An antibody Fv against an ArsR family transcriptional regulator

The surface our binder covers is a patch of helices and loops, including an arginine-rich stretch, on an ArsR family transcriptional regulator from Streptomycetaceae.

Here is the target: MSQEVLERLREASVPVFGNRYRAELMLALASADGRGVCLGDLAVARQVQASVYHAPMRALVEAGLARKLPRTVGERRRWYRRSDDDALWQCLADLLSRLAQAPVPMRVG

And here is the starting Fv: VH: QVQLVQSGAEVKKPGSSVKVSCKASGYTFTDSQIEWVRQAPGQGLEWMGIIYLDDGKTDYNQRFKGRVTITADESTSTAYMELSSLRSEDTAVYYCAREDPESDTSLGLWGQGTLVTVSS VL: DIVMTQTPLSLSVTPGQPASISCRSSQSLLIGADNSDLHWYLQKPGQSPQLLIYEVGNRASGVPDRFSGSGSGTDFTLKISRVEAEDVGVYYCMQAIQNPATFGQGTKLEIK

Modelled complex:
């Protein structure tokens, strides 16, 4: 994903989801295969500090949209996966893809 | 202010036990992990174990042969490390630490340390 | 257990000069494609250790840009471009890819 697309997502994420990084985090969860999402690895890939993802991931877990995966023996990293509601996540993935292509929404105020 | 404050220094006899506390403040205790590291006088750092506070699971350095028990009290946001069957070689400063917000596996915040002296 | 080996164990540096500390692990520390689970700490005299560099090359909050880290897999380097008096202390590398986490022996940095 290009930095231009990421910035477009971040700009839309504030008015739509209330957090600059929530949209890209949900997109990562929607498109993750196998292992799921590790916040440190995502942060490196997206050229941000991992701390930007803590609050939005916590909110997704509290809402039941994401879950923490159990650690394997000796592993210290935490992994996350989207919930098993495939229909919901297909709708979310489509929404997020469209936001990545759209201009920033008109500001209120 | 995010901080870890440990209990005070202790002088112990060989064969006894010590329990060091580590009180967390300024952040959500149960979203994190607490690790324990010790340092004998003039020596390096030695990892003792970890408690993952979201599920209460622990893991220990096997070189302590089950002498270490790490617990936590969520209601007081306090972690504890108990070391039993103390020997003079256990004289050290004991640190608790929490992960850095930017890296799950680093030790970003450290307590002030607790000196435990084991002498006859 | 993963053995971490630091060299040198002691380093005496003239102020303003560069310093370099090597850390080698007995097993690969790779996580993902380009990251390794290797961290650096500084313990100043009489203080608790403090995180200096996380995940190879990322400076912790408040750490000056004269500190840099590099490496991958099993071989890692901490560099100080211009040593200052406040940099005195013992430097430790730590692997955190698996429990037990393990530290290097430490490198004592002194000003001469």
């Amino acid at each position: 994903m290009s930095q231009e697309v990421l910035e477009r997502l971040r700009e839309a994420s504030v008015p739509v989801f209330g957090n600059r990084y929530r949209a890209e985090l949900m997109l990562a969860l929607a498109s993750a295969d196998g292992r799921g999402v590790c916040l440190g690895d995502l942060a490196v890939a997206r050229q941000v500090q991992a701390s930007v993802y803590h609050a939005p991931m916590r909110a997704l877990v509290e809402a039941g949209l994401a879950r923490k995966l159990p650690r394997t023996v000796g592993e210290r990293r935490r992994w996350y996966r989207r919930s098993d509601d495939d229909a919901l996540w297909q709708c979310l993935a489509d929404l997020l893809s469209r936001l990545a292509q759209a201009p920033v929404p008109m500001r209120v105020g | 202010q995010v901080q870890l404050v440990q209990s005070g220094a202790e002088v112990k006899k060989p064969g006894s036990s010590v329990k060091v506390s580590c009180k967390a403040s300024g952040y959500t205790f149960t979203d994190s992990q607490i690790e324990w590291v010790r340092q004998a006088p003039g020596q390096g750092l030695e990892w003792m174990g970890i408690i993952y506070l979201d599920d209460g699971k622990t893991d220990y350095n096997q070189r302590f042969k089950g002498r270490v028990t790490i617990t936590a009290d969520e209601s007081t946001s306090t972690a504890y490390m108990e070391l039993s069957s103390l020997r003079s070689e256990d004289t050290a400063v004991y640190y608790c630490a929490r992960e850095d917000p930017e890296s799950d596996t680093s030790l970003g915040l450290w307590g002030q340390g607790t000196l435990v002296t084991v002498s006859s | 257990d993963i053995v971490m080996t630091q060299t040198p164990l002691s380093l005496s540096v003239t102020p303003g000069q560069p310093a370099s500390i090597s850390c080698r692990s007995s097993q690969s520390l790779l996580i993902g494609a380009d990251n390794s689970d290797l961290h650096w700490y500084l313990q100043k005299p009489g203080q608790s250790p403090q995180l200096l560099i996380y995940e190879v090359g990322n400076r912790a909050s408040g750490v000056p840009d004269r500190f840099s880290g590099s490496g991958s897999g099993t071989d890692f380097t901490l560099k100080i471009s211009r040593v200052e008096a406040e940099d005195v202390g013992v430097y430790y590398c730590m692997q955190a890819i698996q429990n037990p986490a393990t530290f290097g022996q430490g490198t004592k940095l002194e000003i001469k």

Numbering runs sequentially along each chain. Binder residues are marked heavy-chain or light-chain, and all others belong to the target. Every structure and every effect on binding here comes from computation, not experiment.

1. We begin with heavy-chain Glu102→Tyr in CDR-H3. The glutamate rests against target Gln49 and Ser51 and hydrogen-bonds to Ser51 and the Ala50 backbone. Against the starting design, the predicted advantage goes to the candidate, which becomes the current lead. Tyrosine lies against Val48 and Gln49, while heavy-chain Pro101 trades a hydrogen bond to His54 for one to Ala50. The ring probably suits this partly nonpolar spot, though contacts shift elsewhere too.

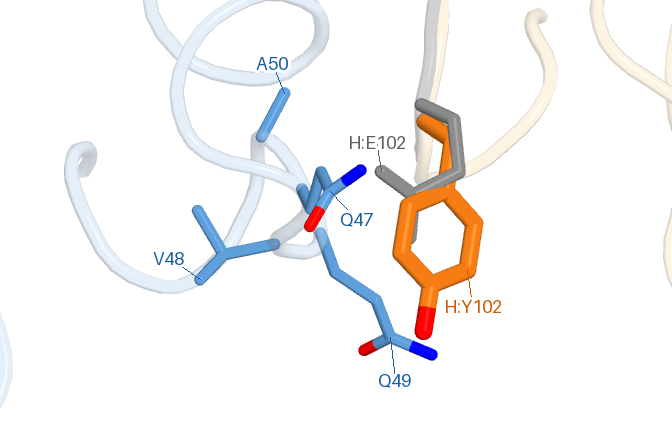
Heavy-chain Glu102→Tyr, with the old binder laid onto the new pose, shows the old side chain in gray, the new in orange, and target Gln47, Val48, Gln49 and Ala50 in blue. Throughout, dashed lines are the polar contacts of just the one model drawn; a bond that most other predictions lack is treated as absent in the text.

2. Next comes light-chain Glu55→Ala in CDR-L2. This glutamate pairs with target Arg77 in the starting design, but in the current lead it sits near Asp41, another acid. The change yields a binder predicted to grip more firmly, and we carry it forward. Alanine makes no lasting contact, so the gain likely comes from relieving repulsion.

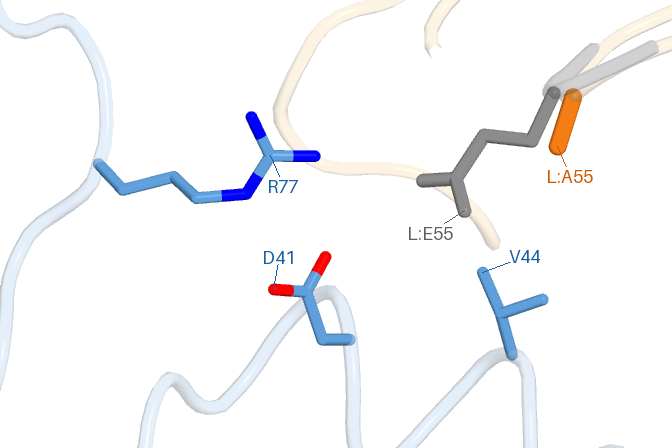
Light-chain Glu55→Ala is shown with target Asp41, Val44 and Arg77.

3. Light-chain Ile97→Tyr, in CDR-L3, replaces a residue that only grazes target Arg76 and Arg77. In the modelled complex this change reduces affinity, so the current lead stands. Tyrosine merely brushes Arg76, and such sparse contacts do not explain the loss.

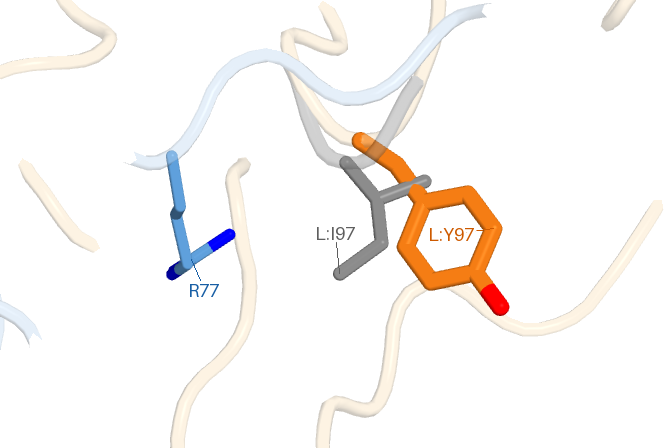
Light-chain Ile97→Tyr is shown with target Arg77.

4. Heavy-chain Tyr102→Glu puts glutamate back in place of the ring lying on target Val48 and Gln49. Bearing this change, the Fv is expected to bind less strongly, and we keep tyrosine. Glutamate contacts only Gln49, which supports the idea that covering Val48 matters.

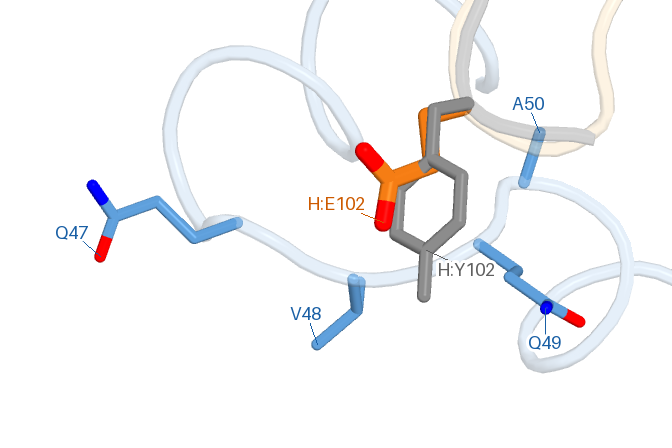
Heavy-chain Tyr102→Glu is shown with target Gln47, Val48, Gln49 and Ala50.

5. Now consider heavy-chain Gln33→Asp in CDR-H1, where glutamine just reaches target Arg76. The predicted advantage lies with the current lead, by a wide margin. The candidate cannot be placed reliably on the target, so we have no contacts to explain why. A nearby arginine is apparently no guarantee that an acid will fit.

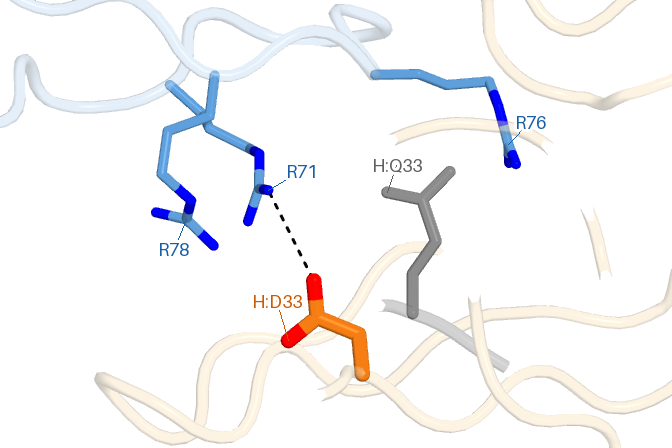
Heavy-chain Gln33→Asp is shown with target Arg71, Arg76 and Arg78.

6. Heavy-chain Tyr52→Leu takes us to CDR-H2. The tyrosine leans on target Arg71 and Arg76 and hydrogen-bonds to the Glu75 backbone. The resulting binder is modelled to grip far less firmly, and tyrosine stays. No dependable bound arrangement emerges, but leucine lacks both the flat ring and the hydroxyl that these contacts probably need.

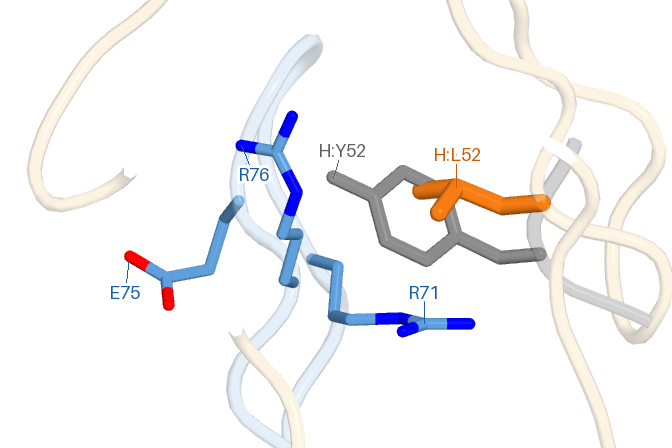
Heavy-chain Tyr52→Leu is shown with target Arg71, Glu75 and Arg76.

7. In the same loop, heavy-chain Asp54→Ala replaces an acid that forms salt bridges with target Lys68, Arg71 and Arg78. This change sharply reduces computed affinity and is set aside. Alanine retains only a glancing contact with Lys68, presumably leaving the basic cluster short of a countercharge.

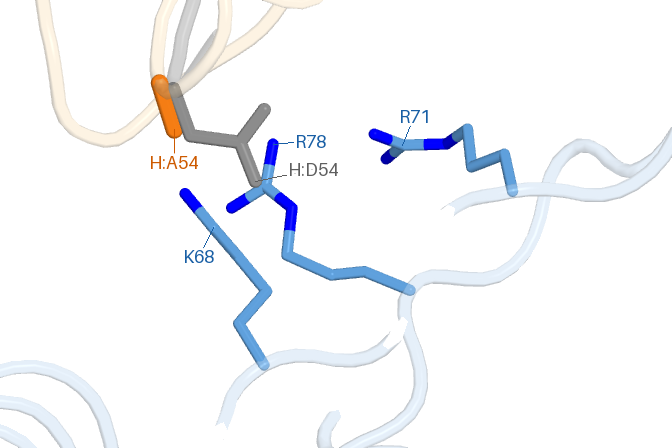
Heavy-chain Asp54→Ala is shown with target Lys68, Arg71 and Arg78.

8. We turn to light-chain Asn99→Val in CDR-L3. Asparagine nestles against target Gly74 and Arg76, hydrogen-bonding to Arg76 and, backbone to backbone, to Gly74. With valine, the Fv is predicted to bind much less strongly, so asparagine remains. The packing and backbone bond survive, but the bond to Arg76 disappears, as does the one from heavy-chain Tyr52 to Glu75. The polar amide seems to supply something that shape alone cannot.

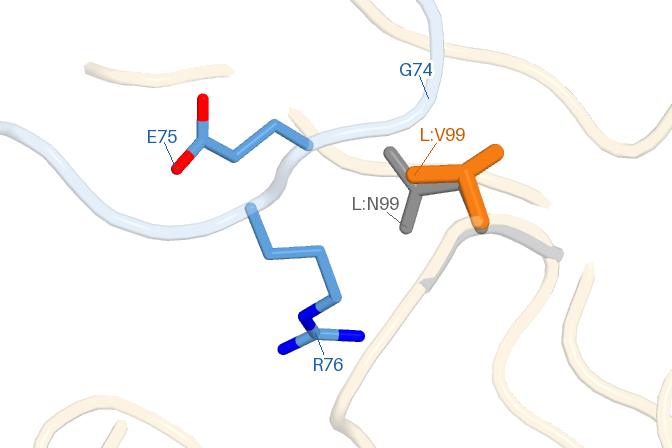
Light-chain Asn99→Val is shown with target Gly74, Glu75 and Arg76.

9. Light-chain Ile97→Glu puts an acid where isoleucine skims target Arg76 and Arg77. Between candidate and current lead, predicted binding favors the current lead. Glutamate does form a salt bridge with Arg77, but light-chain Ile31 comes off that arginine, heavy-chain Tyr52 loses its bond to Glu75, and light-chain Asp37 ends up near target Asp41. Those costs may outweigh the new bridge. Since tyrosine also loses here, isoleucine may help shape the loop.

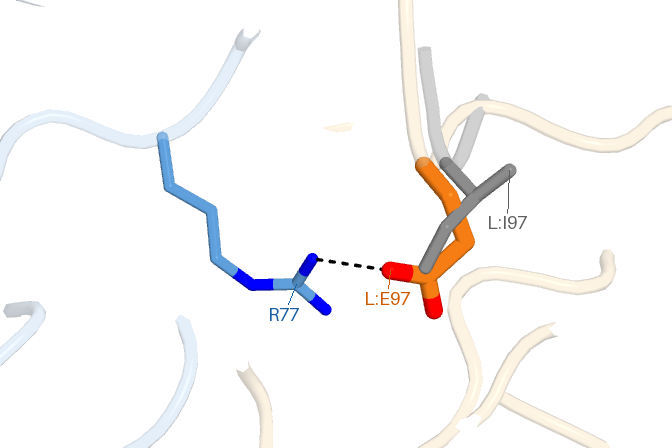
Light-chain Ile97→Glu is shown with target Arg77.

10. Heavy-chain Asp54→Trp swaps the acid paired with target Lys68, Arg71 and Arg78 for a large ring. This yields a binder expected to hold on far less firmly, and we keep aspartate. The candidate's position on the target is uncertain. With both a small and a large neutral residue faring badly, lost charge is the likely common cause.

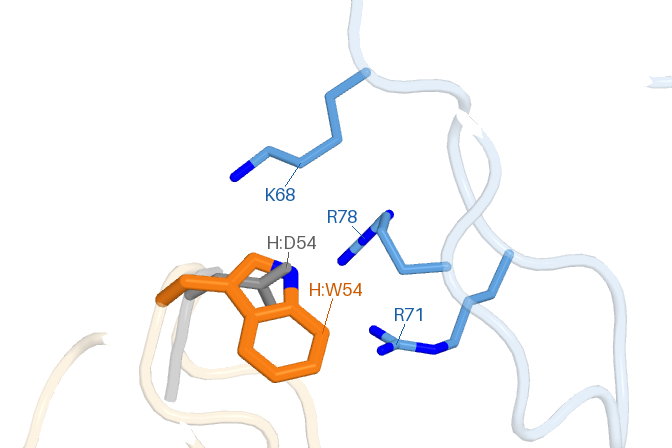
Heavy-chain Asp54→Trp, laid onto the earlier design's pose, is shown with target Lys68, Arg71 and Arg78.

11. Light-chain Ala101→Val, in CDR-L3, enlarges a residue that scarcely meets target Arg76. In the modelled complex this change enhances affinity, and the candidate becomes the current lead. Valine now sits against Arg76, its extra methyl groups probably filling a little spare room without disturbing other contacts.

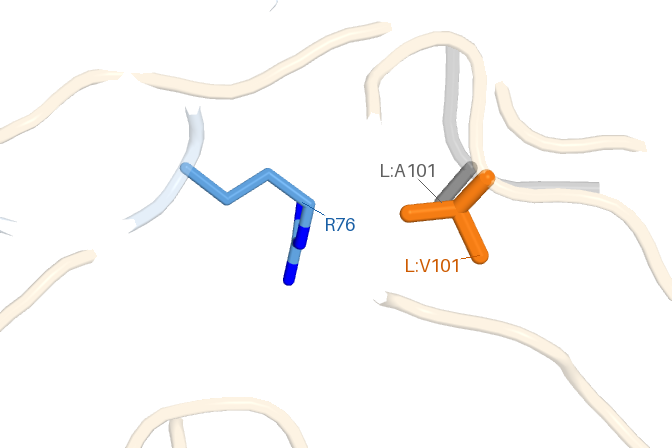
Light-chain Ala101→Val is shown with target Arg76.

12. Back in CDR-H2, heavy-chain Asp55→Trp replaces a salt-bridge partner of target Arg71 and Arg78. Carrying tryptophan, the Fv is predicted to bind far less strongly, so aspartate stays. The ring lies on Arg71, and heavy-chain Glu99 and Asp104 pick up Arg78, but heavy-chain Tyr52 slips off Arg76. The substitute pairings apparently cannot make up for the original arrangement.

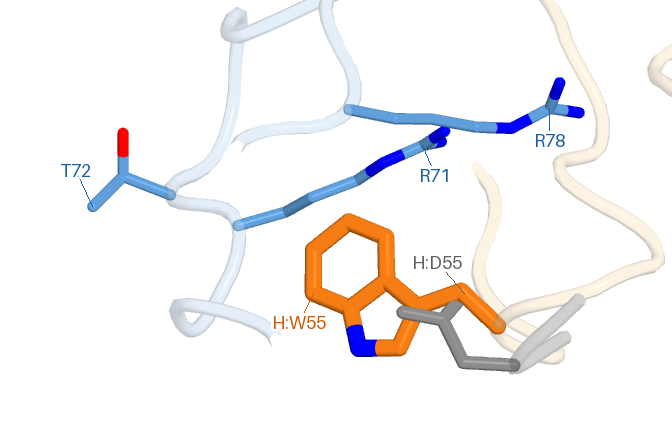
Heavy-chain Asp55→Trp is shown with target Arg71, Thr72 and Arg78.

13. Heavy-chain Glu35→Arg, in CDR-H1, reverses the charge of a residue salt-bridged to target Arg76. The current lead keeps a large advantage in computed binding. We get no trustworthy model of this complex, but a longer, positive side chain would plausibly crowd and repel Arg76.

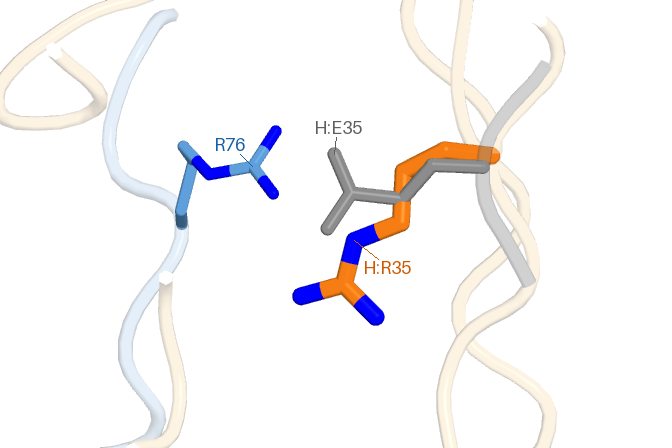
Heavy-chain Glu35→Arg is shown with target Arg76.

14. Heavy-chain Ile50→Phe, in CDR-H2, enlarges a residue in faint contact with target Arg76. The resulting binder has a much weaker predicted grip, and isoleucine is retained. Phenylalanine engages Arg76 no better, while heavy-chain Tyr52 loses its contact with Arg76 and heavy-chain Asp55 its bridge to Arg78. The added bulk may push these neighbors out of place.

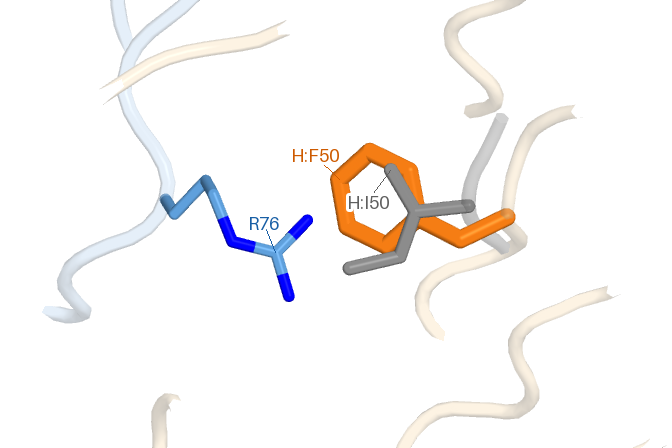
Heavy-chain Ile50→Phe is shown with target Arg76.

15. Light-chain Asn58→Asp, in CDR-L2, adds a charge where asparagine brushes target Val44. The change lowers predicted affinity and is not kept. Aspartate only grazes Val44 and Gln47, and heavy-chain Tyr52 no longer rests on Arg76. These contacts offer no clear explanation of how the change acts.

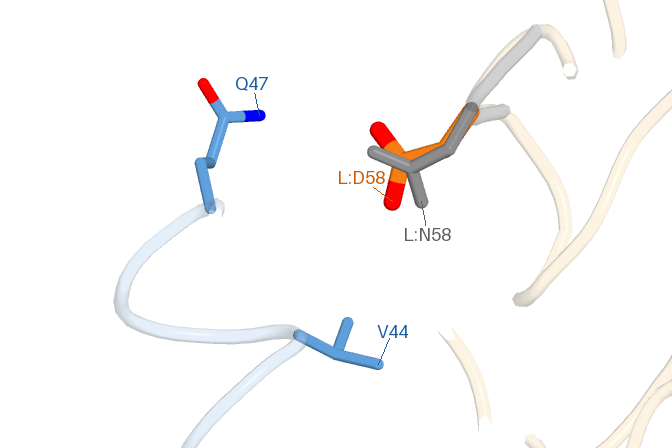
Light-chain Asn58→Asp is shown with target Val44 and Gln47.

The best design overall is candidate 11, combining heavy-chain Glu102→Tyr, light-chain Glu55→Ala and light-chain Ala101→Val. Its predicted binding is far better than that of the starting design, with moderate confidence in the modelled interface.

Here is its sequence: VH: QVQLVQSGAEVKKPGSSVKVSCKASGYTFTDSQIEWVRQAPGQGLEWMGIIYLDDGKTDYNQRFKGRVTITADESTSTAYMELSSLRSEDTAVYYCAREDPYSDTSLGLWGQGTLVTVSS VL: DIVMTQTPLSLSVTPGQPASISCRSSQSLLIGADNSDLHWYLQKPGQSPQLLIYAVGNRASGVPDRFSGSGSGTDFTLKISRVEAEDVGVYYCMQAIQNPVTFGQGTKLEIK

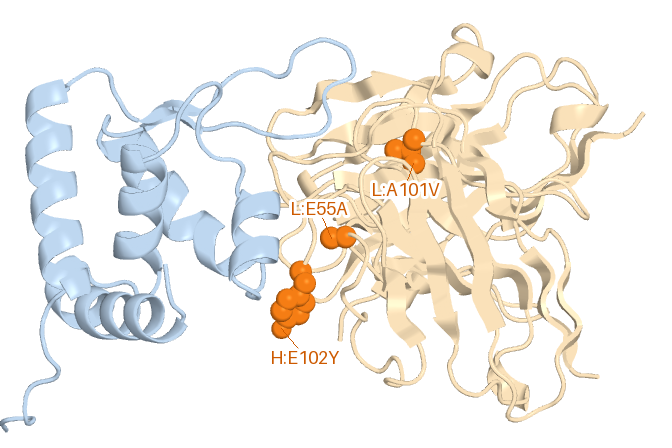
The whole final complex shows the target in pale blue, the binder in pale orange, and side chains that differ from the start as orange spheres.

So what does this target want from a binder? The predictions favor well-placed acids: heavy-chain Asp54 and Asp55 facing the target's Lys68, Arg71 and Arg78 cluster, and heavy-chain Glu35 facing Arg76. Heavy-chain Asp31 and light-chain Asp37 also pair with Arg58 and Arg77, respectively, though no candidate tests them.

Around target Arg76, they favor a hydrogen-bonding aromatic at heavy-chain 52, an amide at light-chain 99 and a small, branched nonpolar side chain at light-chain 101. Elsewhere, they prefer tyrosine at heavy-chain 102, over target Val48 and Gln49, and a small neutral residue at light-chain 55, near target Asp41.

They argue against removing or reversing the paired acids, and against a ring in place of heavy-chain Ile50 or light-chain Ile97. They also disfavor new acids at heavy-chain 33, light-chain 58 and light-chain 97. Even on so basic a surface, negative charge is predicted to help only in particular places.